A nanobody against a Streptosporangiales acyl carrier protein

The starting design is a nanobody that lies across a helical face of its target, an acyl carrier protein from Streptosporangiales. All structures and binding outcomes described here are computed predictions, with no measurements behind them.

Target sequence: MSGPVDVERVVHQIICDILGQTPDELGTEQPLAAHGWDSLASLEGLAVLESELGVALDLRAFHAAHTVRQMADLVAGELTLKANTR

Starting nanobody sequence: QVQLQESGGGVVGPGGSLRLACAFSGRTDSIKFIAWFRQTPGEERDFVAAIRWSSGSTSYGDFVEGRFTITRDNAKNTVNLQMNFLKPEDTADYYCAAFLLGEYRRRSIYWGQGTQVTVSS

Modelled complex:
């Protein structure tokens, strides 16, 4: 079934790439700090996500996200807003 | 392709203030974020503050507790870190970093050489 971009899958892969892990090694609801995620990784990940997905995320909200799922929710929310405002 | 130079570090007594500056040059139109980090020998790097270059929106590390303010000057291609109410535990090398438009590689992050802040007790 081809549909809208699977935001969670894309975000998951990007975060895994930054951490040097495979998707099997990182659950989307697992705390990223347990996998070595820190503020440097967060800012790097934010820059990559914004470029790849064409969004501008709230810096403070993204930096406070603890899981892939939370990050994906932020991205999905911005994609919905972008679509609604044209 | 971005060069960063920190300045403003020095020695100050507890409760004192310092203003750090990060001047950047090169391909500056690609910068998304400028951030300050600090590091003490033998410890992990601490996040201090970040600012989105385009909008000026900010985020701070928890230890900052309202004592530091990051600001930008688009005309001068600088980002400043105003540091007030300094404590001995703020003693560290302070680095600025530029995060450019997203590549998957860490080469999209450019670092300055650092400026030392020493808060003597």
């Amino acid at each position: 079934m081809s549909g809208p971009v699977d935001v969670e899958r894309v975000v998951h892969q990007i975060i895994c790439d930054i951490l040097g892990q495979t998707p099997d090694e990182l659950g989307t609801e697992q705390p990223l700090a347990a996998h070595g995620w820190d503020s440097l990784a967060s800012l790097e990940g934010l820059a990559v996500l914004e470029s790849e997905l064409g969004v501008a995320l709230d810096l403070r909200a993204f930096h406070a996200a603890h899981t892939v799922r939370q990050m994906a929710d932020l991205v999905a929310g911005e994609l919905t807003l972008k679509a609604n405002t044209r | 392709q971005v060069q960063l130079q920190e300045s403003g570090g020095g020695v100050v007594g507890p409760g004192g203030s310092l203003r750090l500056a990060c001047a950047f040059s090169g391909r500056t139109d690609s910068i998304k974020f400028i951030a300050w980090f600090r590091q003490t020998p033998g410890e992990e790097r601490d996040f201090v503050a970040a600012i989105r270059w385009s909008s000026g929106s900010t985020s701070y590390g928890d230890f900052v507790e309202g004592r530091f303010t990051i600001t930008r000057d688009n005309a001068k291609n600088t980002v400043n870190l105003q540091m007030n109410f300094l404590k001995p535990e703020d003693t560290a090398d302070y680095y600025c970093a530029a995060f450019l438009l997203g590549e998957y590689r860490r080469r999209s992050i450019y670092w300055g050489q650092g400026t030392q802040v020493t808060v003597s007790s």

Residues are numbered sequentially along each chain, without an antibody numbering scheme. The site centres on the target helix from Ser39 to Glu52, which mixes nonpolar side chains with glutamates. The binder's framework residues Phe37, Phe47 and Trp111 gather around its beginning, near target Ser39 and Leu40. From CDR3, Phe99 covers target Leu40, Leu43 and Glu44, while Phe33 in CDR1 rests against target Leu46, Ala47 and Leu59. Binder Lys32 and Arg52 both form salt bridges with target Glu50.

Each step is compared with the parent sequence, meaning the best design so far. Changes are always made in the binder.

The first step changes Leu101 to Ile in CDR3, and the design ranks higher. The leucine has no lasting contact with the target, whereas the isoleucine meets target Ala47, Val48 and Ser51. The two side chains are the same size, so branching closer to the backbone probably suits this shallow stretch of helix. Ile101 joins the parent sequence.

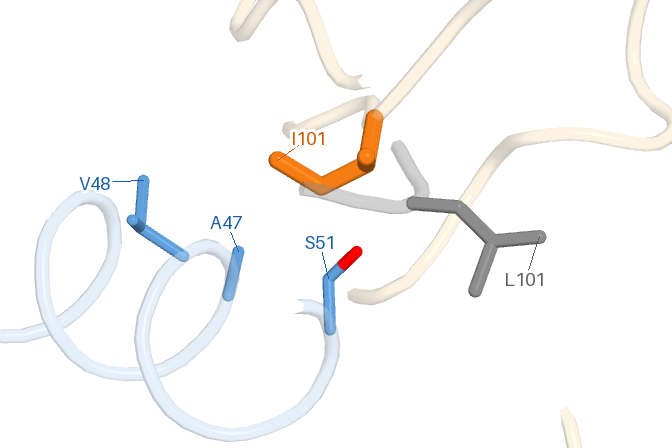
Leu101 to Ile, with the old side chain in gray, the new one in orange, and target Ala47, Val48 and Ser51 in blue. Here and below, any dashes link polar atoms that lie close in one sampled model; a bond that most other predictions lack is treated as absent in the text.

The second step pairs Ile51 to Val in CDR2 with Phe99 to Trp, and it ranks far lower. Binder Val51 only grazes target Leu59. Trp99 keeps target Leu43 and Glu44 but loses Leu40. Nearby, binder Ile101 leaves target Ala47 and Val48, and Tyr104 replaces Arg107 against that valine. The larger ring may be displacing CDR3, though the two changes cannot be separated. Neither is kept.

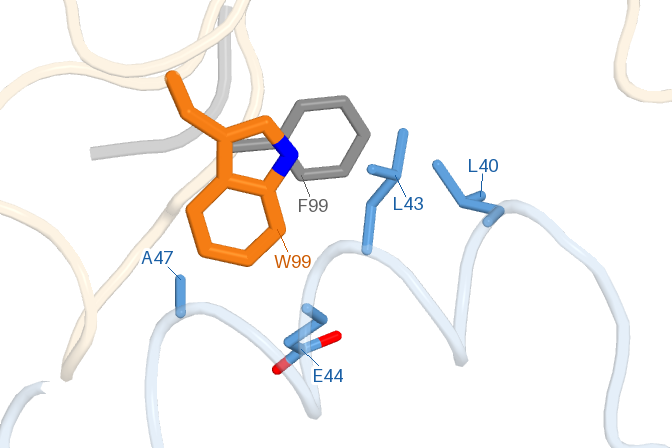
Phe99 to Trp beside target Leu40, Leu43, Glu44 and Ala47.

Changing Phe33 to Ile in the third step gives a lower rank. The ring spans target Leu46, Ala47 and Leu59, while the isoleucine reaches only Leu43 and Leu46. Binder Ile109 also comes away from target Glu44. Isoleucine is still hydrophobic, but it seems to lack the reach to cover this patch, and Phe33 stays.

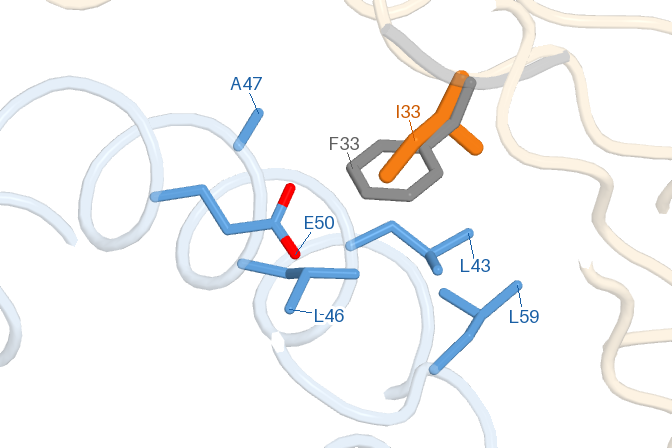
Phe33 to Ile among target Leu43, Leu46, Ala47, Glu50 and Leu59.

With Phe99 to Asn and Arg107 to Tyr, both in CDR3, the fourth step ranks far lower. In the parent sequence, Arg107 lies along target Ile18, Glu44 and Val48 and forms a salt bridge with Glu44. The variant cannot be placed reliably on the target, so its contacts are unknown. A polar amide facing the target's leucines could be costly, as could a rigid ring at position 107. Both changes are dropped.

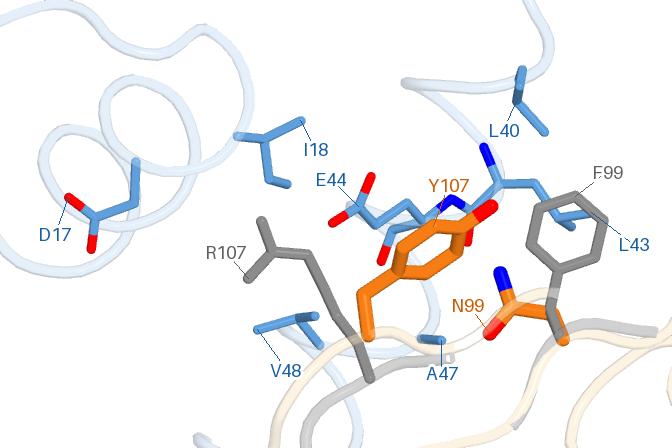
Arg107 to Tyr and Phe99 to Asn, with target Ile18, Leu40, Leu43, Glu44 and Val48.

The fifth step changes Phe99 to Val and Arg107 to Pro, and the result ranks higher. Val99 touches only target Leu43. Pro107 sits against target Glu44 and Val48, giving up Ile18 and the salt bridge, and binder Phe33 now reaches target Leu43 too. Compact nonpolar residues may let the loop settle closer, and proline may stiffen it, but the credit belongs to the pair. Evidently this design can do without both the ring and the charge. Both changes enter the parent sequence.

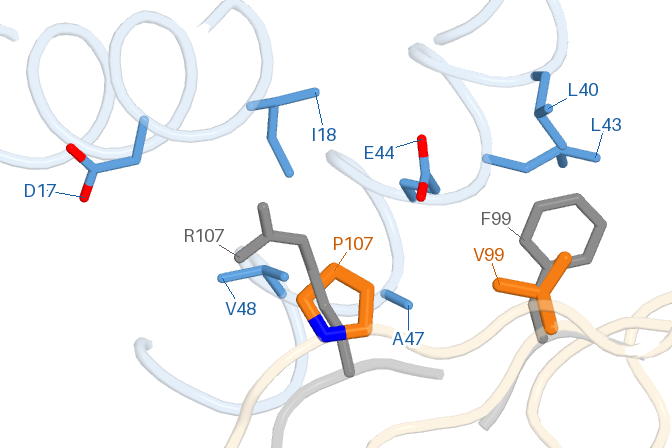
Arg107 to Pro and Phe99 to Val, with target Ile18, Leu40, Leu43, Glu44 and Val48.

In the sixth step, Ser59 to Arg in CDR2 and Ile109 to Arg in CDR3 leave the rank about level. Binder Arg59 keeps the serine's contact with target Leu59, extends to Arg60 and hydrogen-bonds to His63. Arg109 stays on target Leu40 and forms a salt bridge with Glu44, which binder Val99 now touches too. However, binder Phe37 loses target Leu43 and binder Phe47 loses target His63. Gains and losses may cancel, and exposed polar bonds often add little because water competes for them. The parent sequence is unchanged.

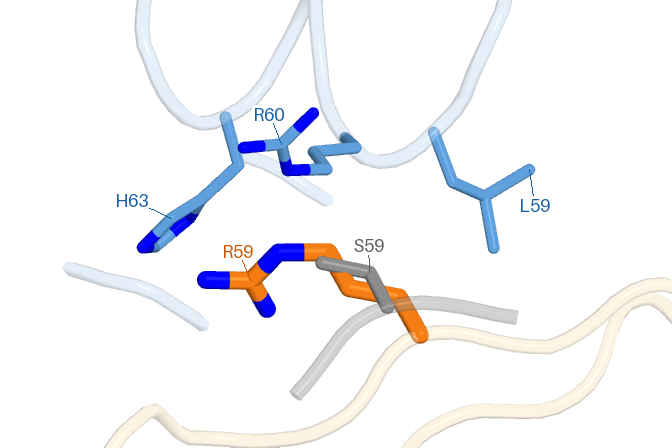
Ser59 to Arg next to target Leu59, Arg60 and His63.

The seventh step makes Phe33 to Ile in the current parent sequence, where it ranks far lower. The isoleucine holds target Leu43 and Leu46 but lets go of Ala47 and Leu59. With the ring at binder position 99 gone, the interface may depend more heavily on this one. Phe33 is retained.

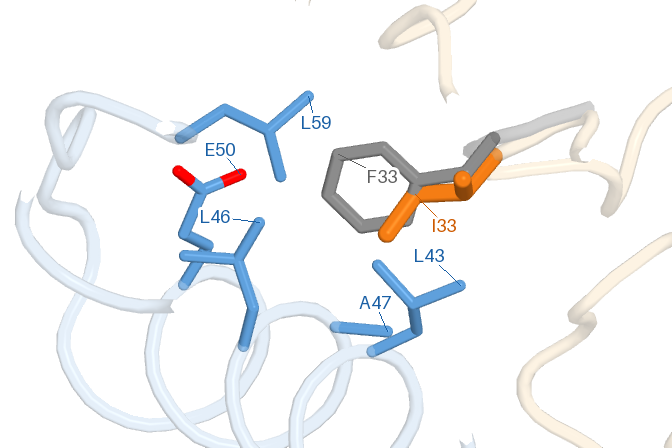
Phe33 to Ile, shown with target Leu43, Leu46, Ala47 and Leu59.

Arg105 to Gly in CDR3, the eighth step, ranks about the same. The salt bridge to target Glu52 disappears, the glycine merely brushes target Val48, and binder Phe37 slips off target Leu43. This charge pair at the end of the helix appears to contribute little. With nothing gained, the parent sequence keeps Arg105.

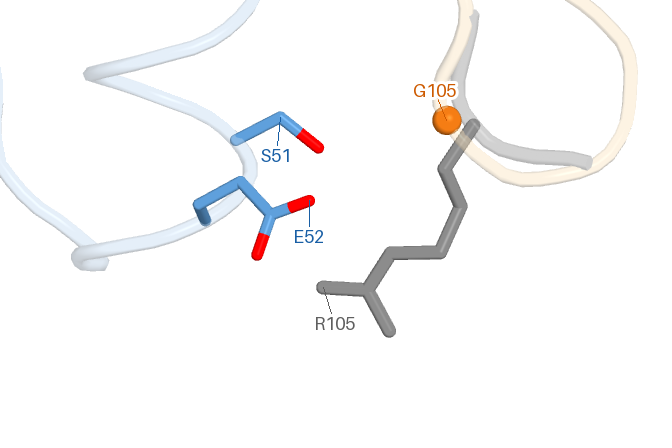
Arg105 to Gly near target Ser51 and Glu52.

The ninth step, Thr58 to Ile in CDR2, also leaves the rank essentially unchanged. The threonine skims target Leu59 and Arg60, and the isoleucine skims only Leu59. A more hydrophobic side chain presumably offers little where it has almost nothing to bury against. It is not carried forward.

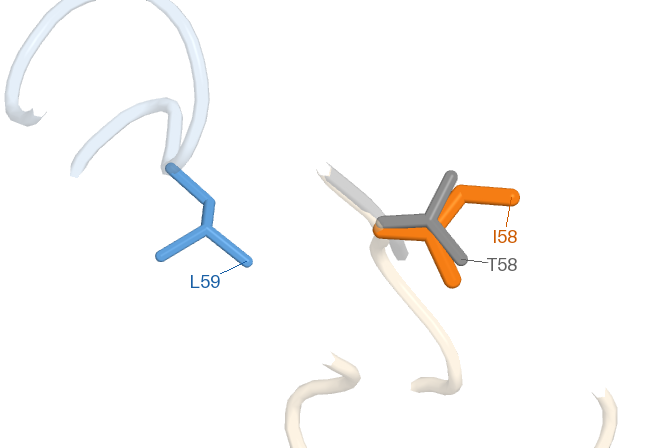
Thr58 to Ile near target Leu59.

Combining Phe33 to Ile with Glu103 to Pro in CDR3, the tenth step ranks far lower. Binder position 103 has no stable target contact with either residue, while Ile33 again misses target Ala47 and Leu59. Ile33 alone causes a large drop in this parent sequence, so it could account for the result, and the proline's own effect is unclear. Both are discarded.

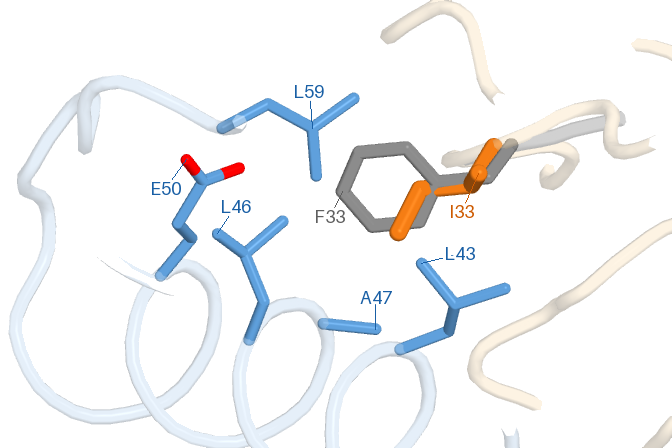
Phe33 to Ile facing target Leu43, Leu46, Ala47 and Leu59.

For the eleventh step, Thr58 to Ile comes with Pro107 to Asp, and the rank is far lower. Neither new residue holds a contact, so the proline's fit against target Glu44 and Val48 is lost. Binder Arg105 parts from target Glu52, although binder Lys32 regains a salt bridge with target Glu50. Since Ile58 alone makes little difference, the aspartate is the likely cause: it frees the backbone and brings a negative charge to a position that faced a glutamate. The parent sequence stands.

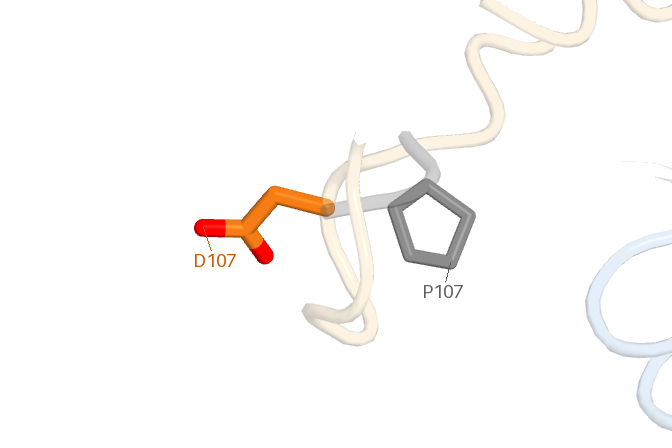
Pro107 to Asp, with the old binder laid onto the new pose and no target residue close enough to draw.

The twelfth step joins Phe33 to Ile with Arg105 to Gly and ranks far lower. Ile33 is again confined to target Leu43 and Leu46, and Gly105 loses the bridge to target Glu52 without finding another partner. The glycine is tolerated by itself, which points to the missing ring. Neither change is adopted.

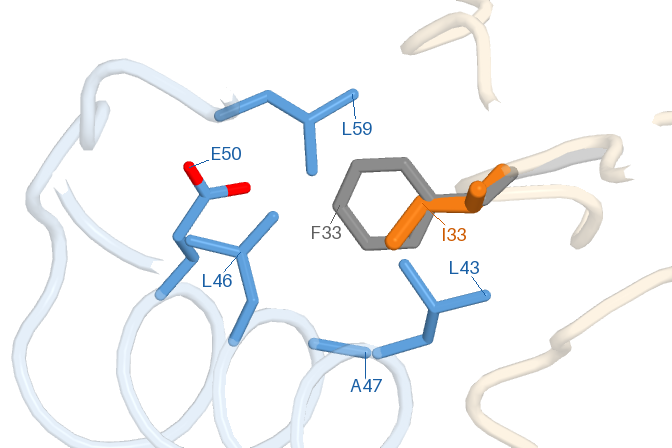
Phe33 to Ile against target Leu43, Leu46, Ala47 and Leu59.

Trp53 to Met in CDR2 and Ile109 to Val make up the thirteenth step, which ranks higher. Binder position 53 has no sustained target contact before or after, and Val109 touches target Leu40 and Glu44 just as the isoleucine does. The differences lie elsewhere: binder Arg52 now leans on target Ala56 and Leu59, and Val99 reaches target Glu44. Trimming either side chain might let its neighbours seat better, but the contacts do not show which matters. Both pass into the parent sequence.

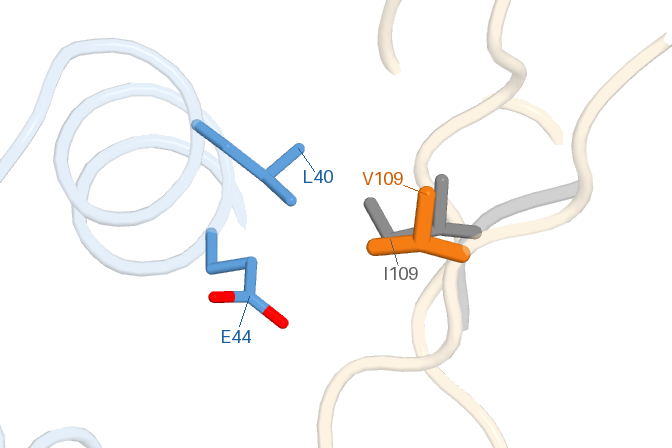
Ile109 to Val beside target Leu40 and Glu44.

Phe33 to Gln ranks far lower in the fourteenth step. The glutamine hydrogen-bonds to the backbone of target Leu43 and touches Leu46, but leaves Ala47 and Leu59. Binder Ala50 also loses target Leu43, and Val99 loses target Glu44. A hydrogen bond seems a poor exchange for a broad nonpolar surface, and the phenylalanine remains.

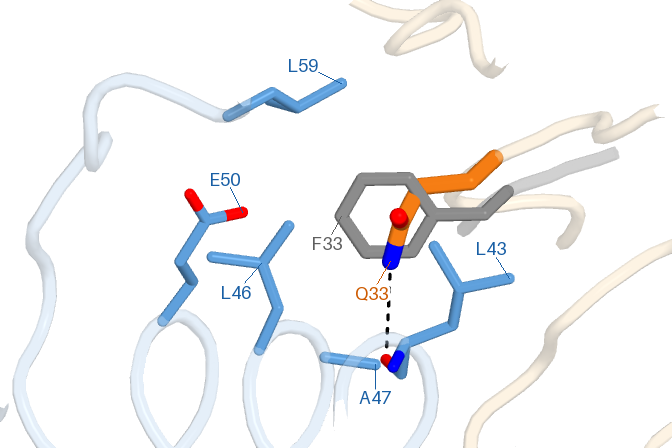
Phe33 to Gln among target Leu43, Leu46, Ala47, Glu50 and Leu59.

The fifteenth step applies Phe33 to Ile and Arg105 to Gly to the updated parent sequence, and it ranks lower. Ile33 now holds only target Leu43, while Gly105 passes lightly by target Val48 and Glu52. Binder Ile101 picks up target Ser51, but binder Arg52 loses target Leu59. As before, thinner coverage at position 33 is the probable cost, and the pair is set aside.

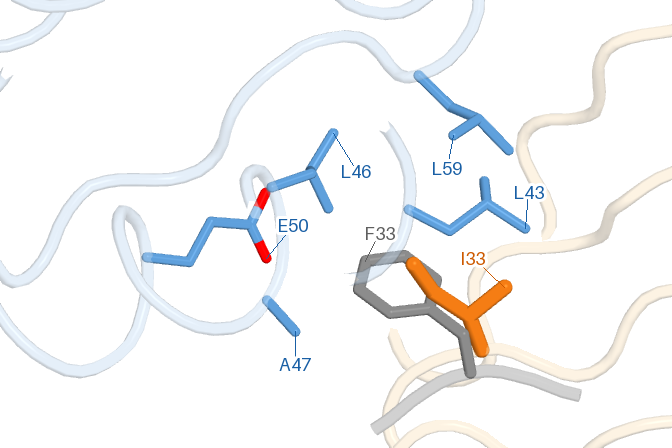
Phe33 to Ile, drawn with target Leu43, Leu46, Ala47 and Leu59.

When the sixteenth step changes Ile101 to Trp, the design ranks far lower. The tryptophan touches target Ser51 instead of Ala47 and Val48. Binder Arg52 loses target Ala56 and Leu59, and Val99 loses target Glu44, suggesting that the bulky ring disturbs the fit well beyond its own site. Together with the leucine result, this implies that shape matters here as well as hydrophobicity. Ile101 stays.

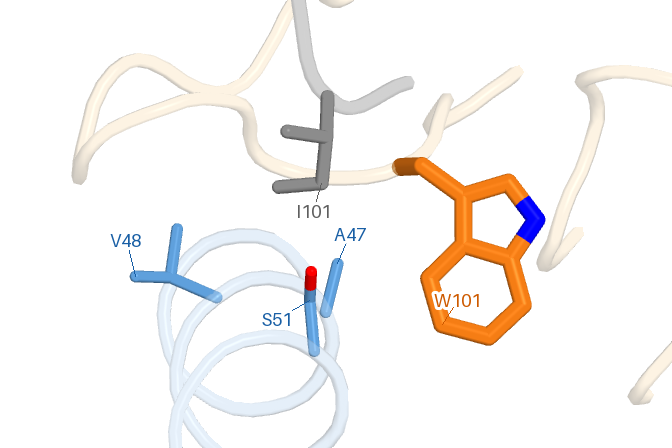
Ile101 to Trp beside target Ala47, Val48 and Ser51.

In the seventeenth step, Lys32 to Arg in CDR1 and Ser57 to Gly in CDR2 rank about even with the parent sequence. Arg32 keeps target Ala47 and adds Ser51, while binder position 57 only grazes target Leu59 either way. Binder Phe37 loses target Leu43, and binder Arg52 loses target Ala56 and Leu59, perhaps offsetting the gain. Neither change is kept.

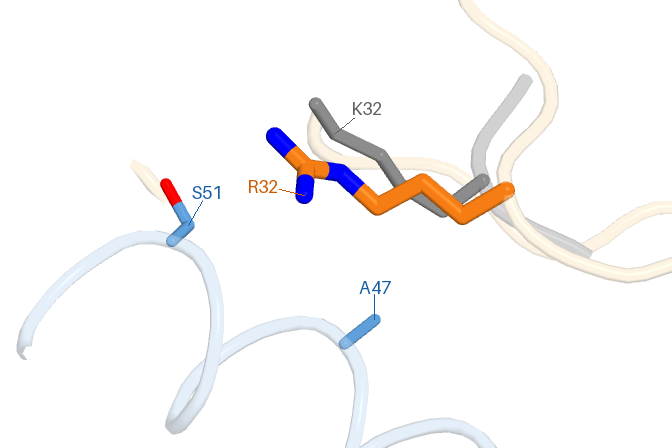
Lys32 to Arg beside target Ala47 and Ser51.

The best design overall comes from the thirteenth step and carries Trp53 to Met, Phe99 to Val, Leu101 to Ile, Arg107 to Pro and Ile109 to Val. It ranks far higher than the starting design, and its interface is predicted with confidence.

Final nanobody sequence: QVQLQESGGGVVGPGGSLRLACAFSGRTDSIKFIAWFRQTPGEERDFVAAIRMSSGSTSYGDFVEGRFTITRDNAKNTVNLQMNFLKPEDTADYYCAAVLIGEYRRPSVYWGQGTQVTVSS

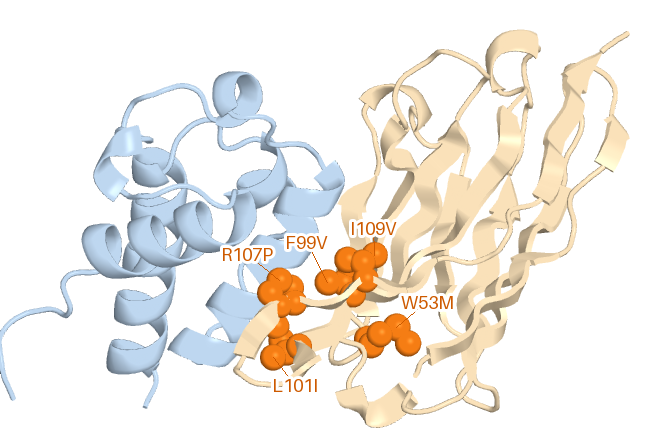
The final complex, with the target in pale blue, the binder in pale orange and the side chains that differ from the start as orange spheres.

For this target, the predictions favor a close nonpolar fit along the helix. Binder position 33 wants a broad aromatic side chain, with phenylalanine covering target Leu43, Leu46, Ala47 and Leu59. CDR3 does best with compact residues: Ile101 against target Ala47 and Val48, and Val99, Pro107 and Val109 around target Leu40, Leu43, Glu44 and Val48, though these three are supported only by paired changes. Binder Phe37, Phe47, Ala50 and Trp111 complete the cover over target Ser39, Leu40, Leu43 and His63, and binder Arg52 bonds to target Glu50 and the backbone of Leu57. None of these five is varied, so their importance is inferred from contacts alone.

The predictions argue against isoleucine or glutamine at binder position 33 and tryptophan at 101. Less directly, they disfavor aspartate at 107, tryptophan at 99, and asparagine at 99 combined with tyrosine at 107. Salt bridges to target Glu44 and Glu52 appear optional, and are not expected to make up for a poorer nonpolar fit.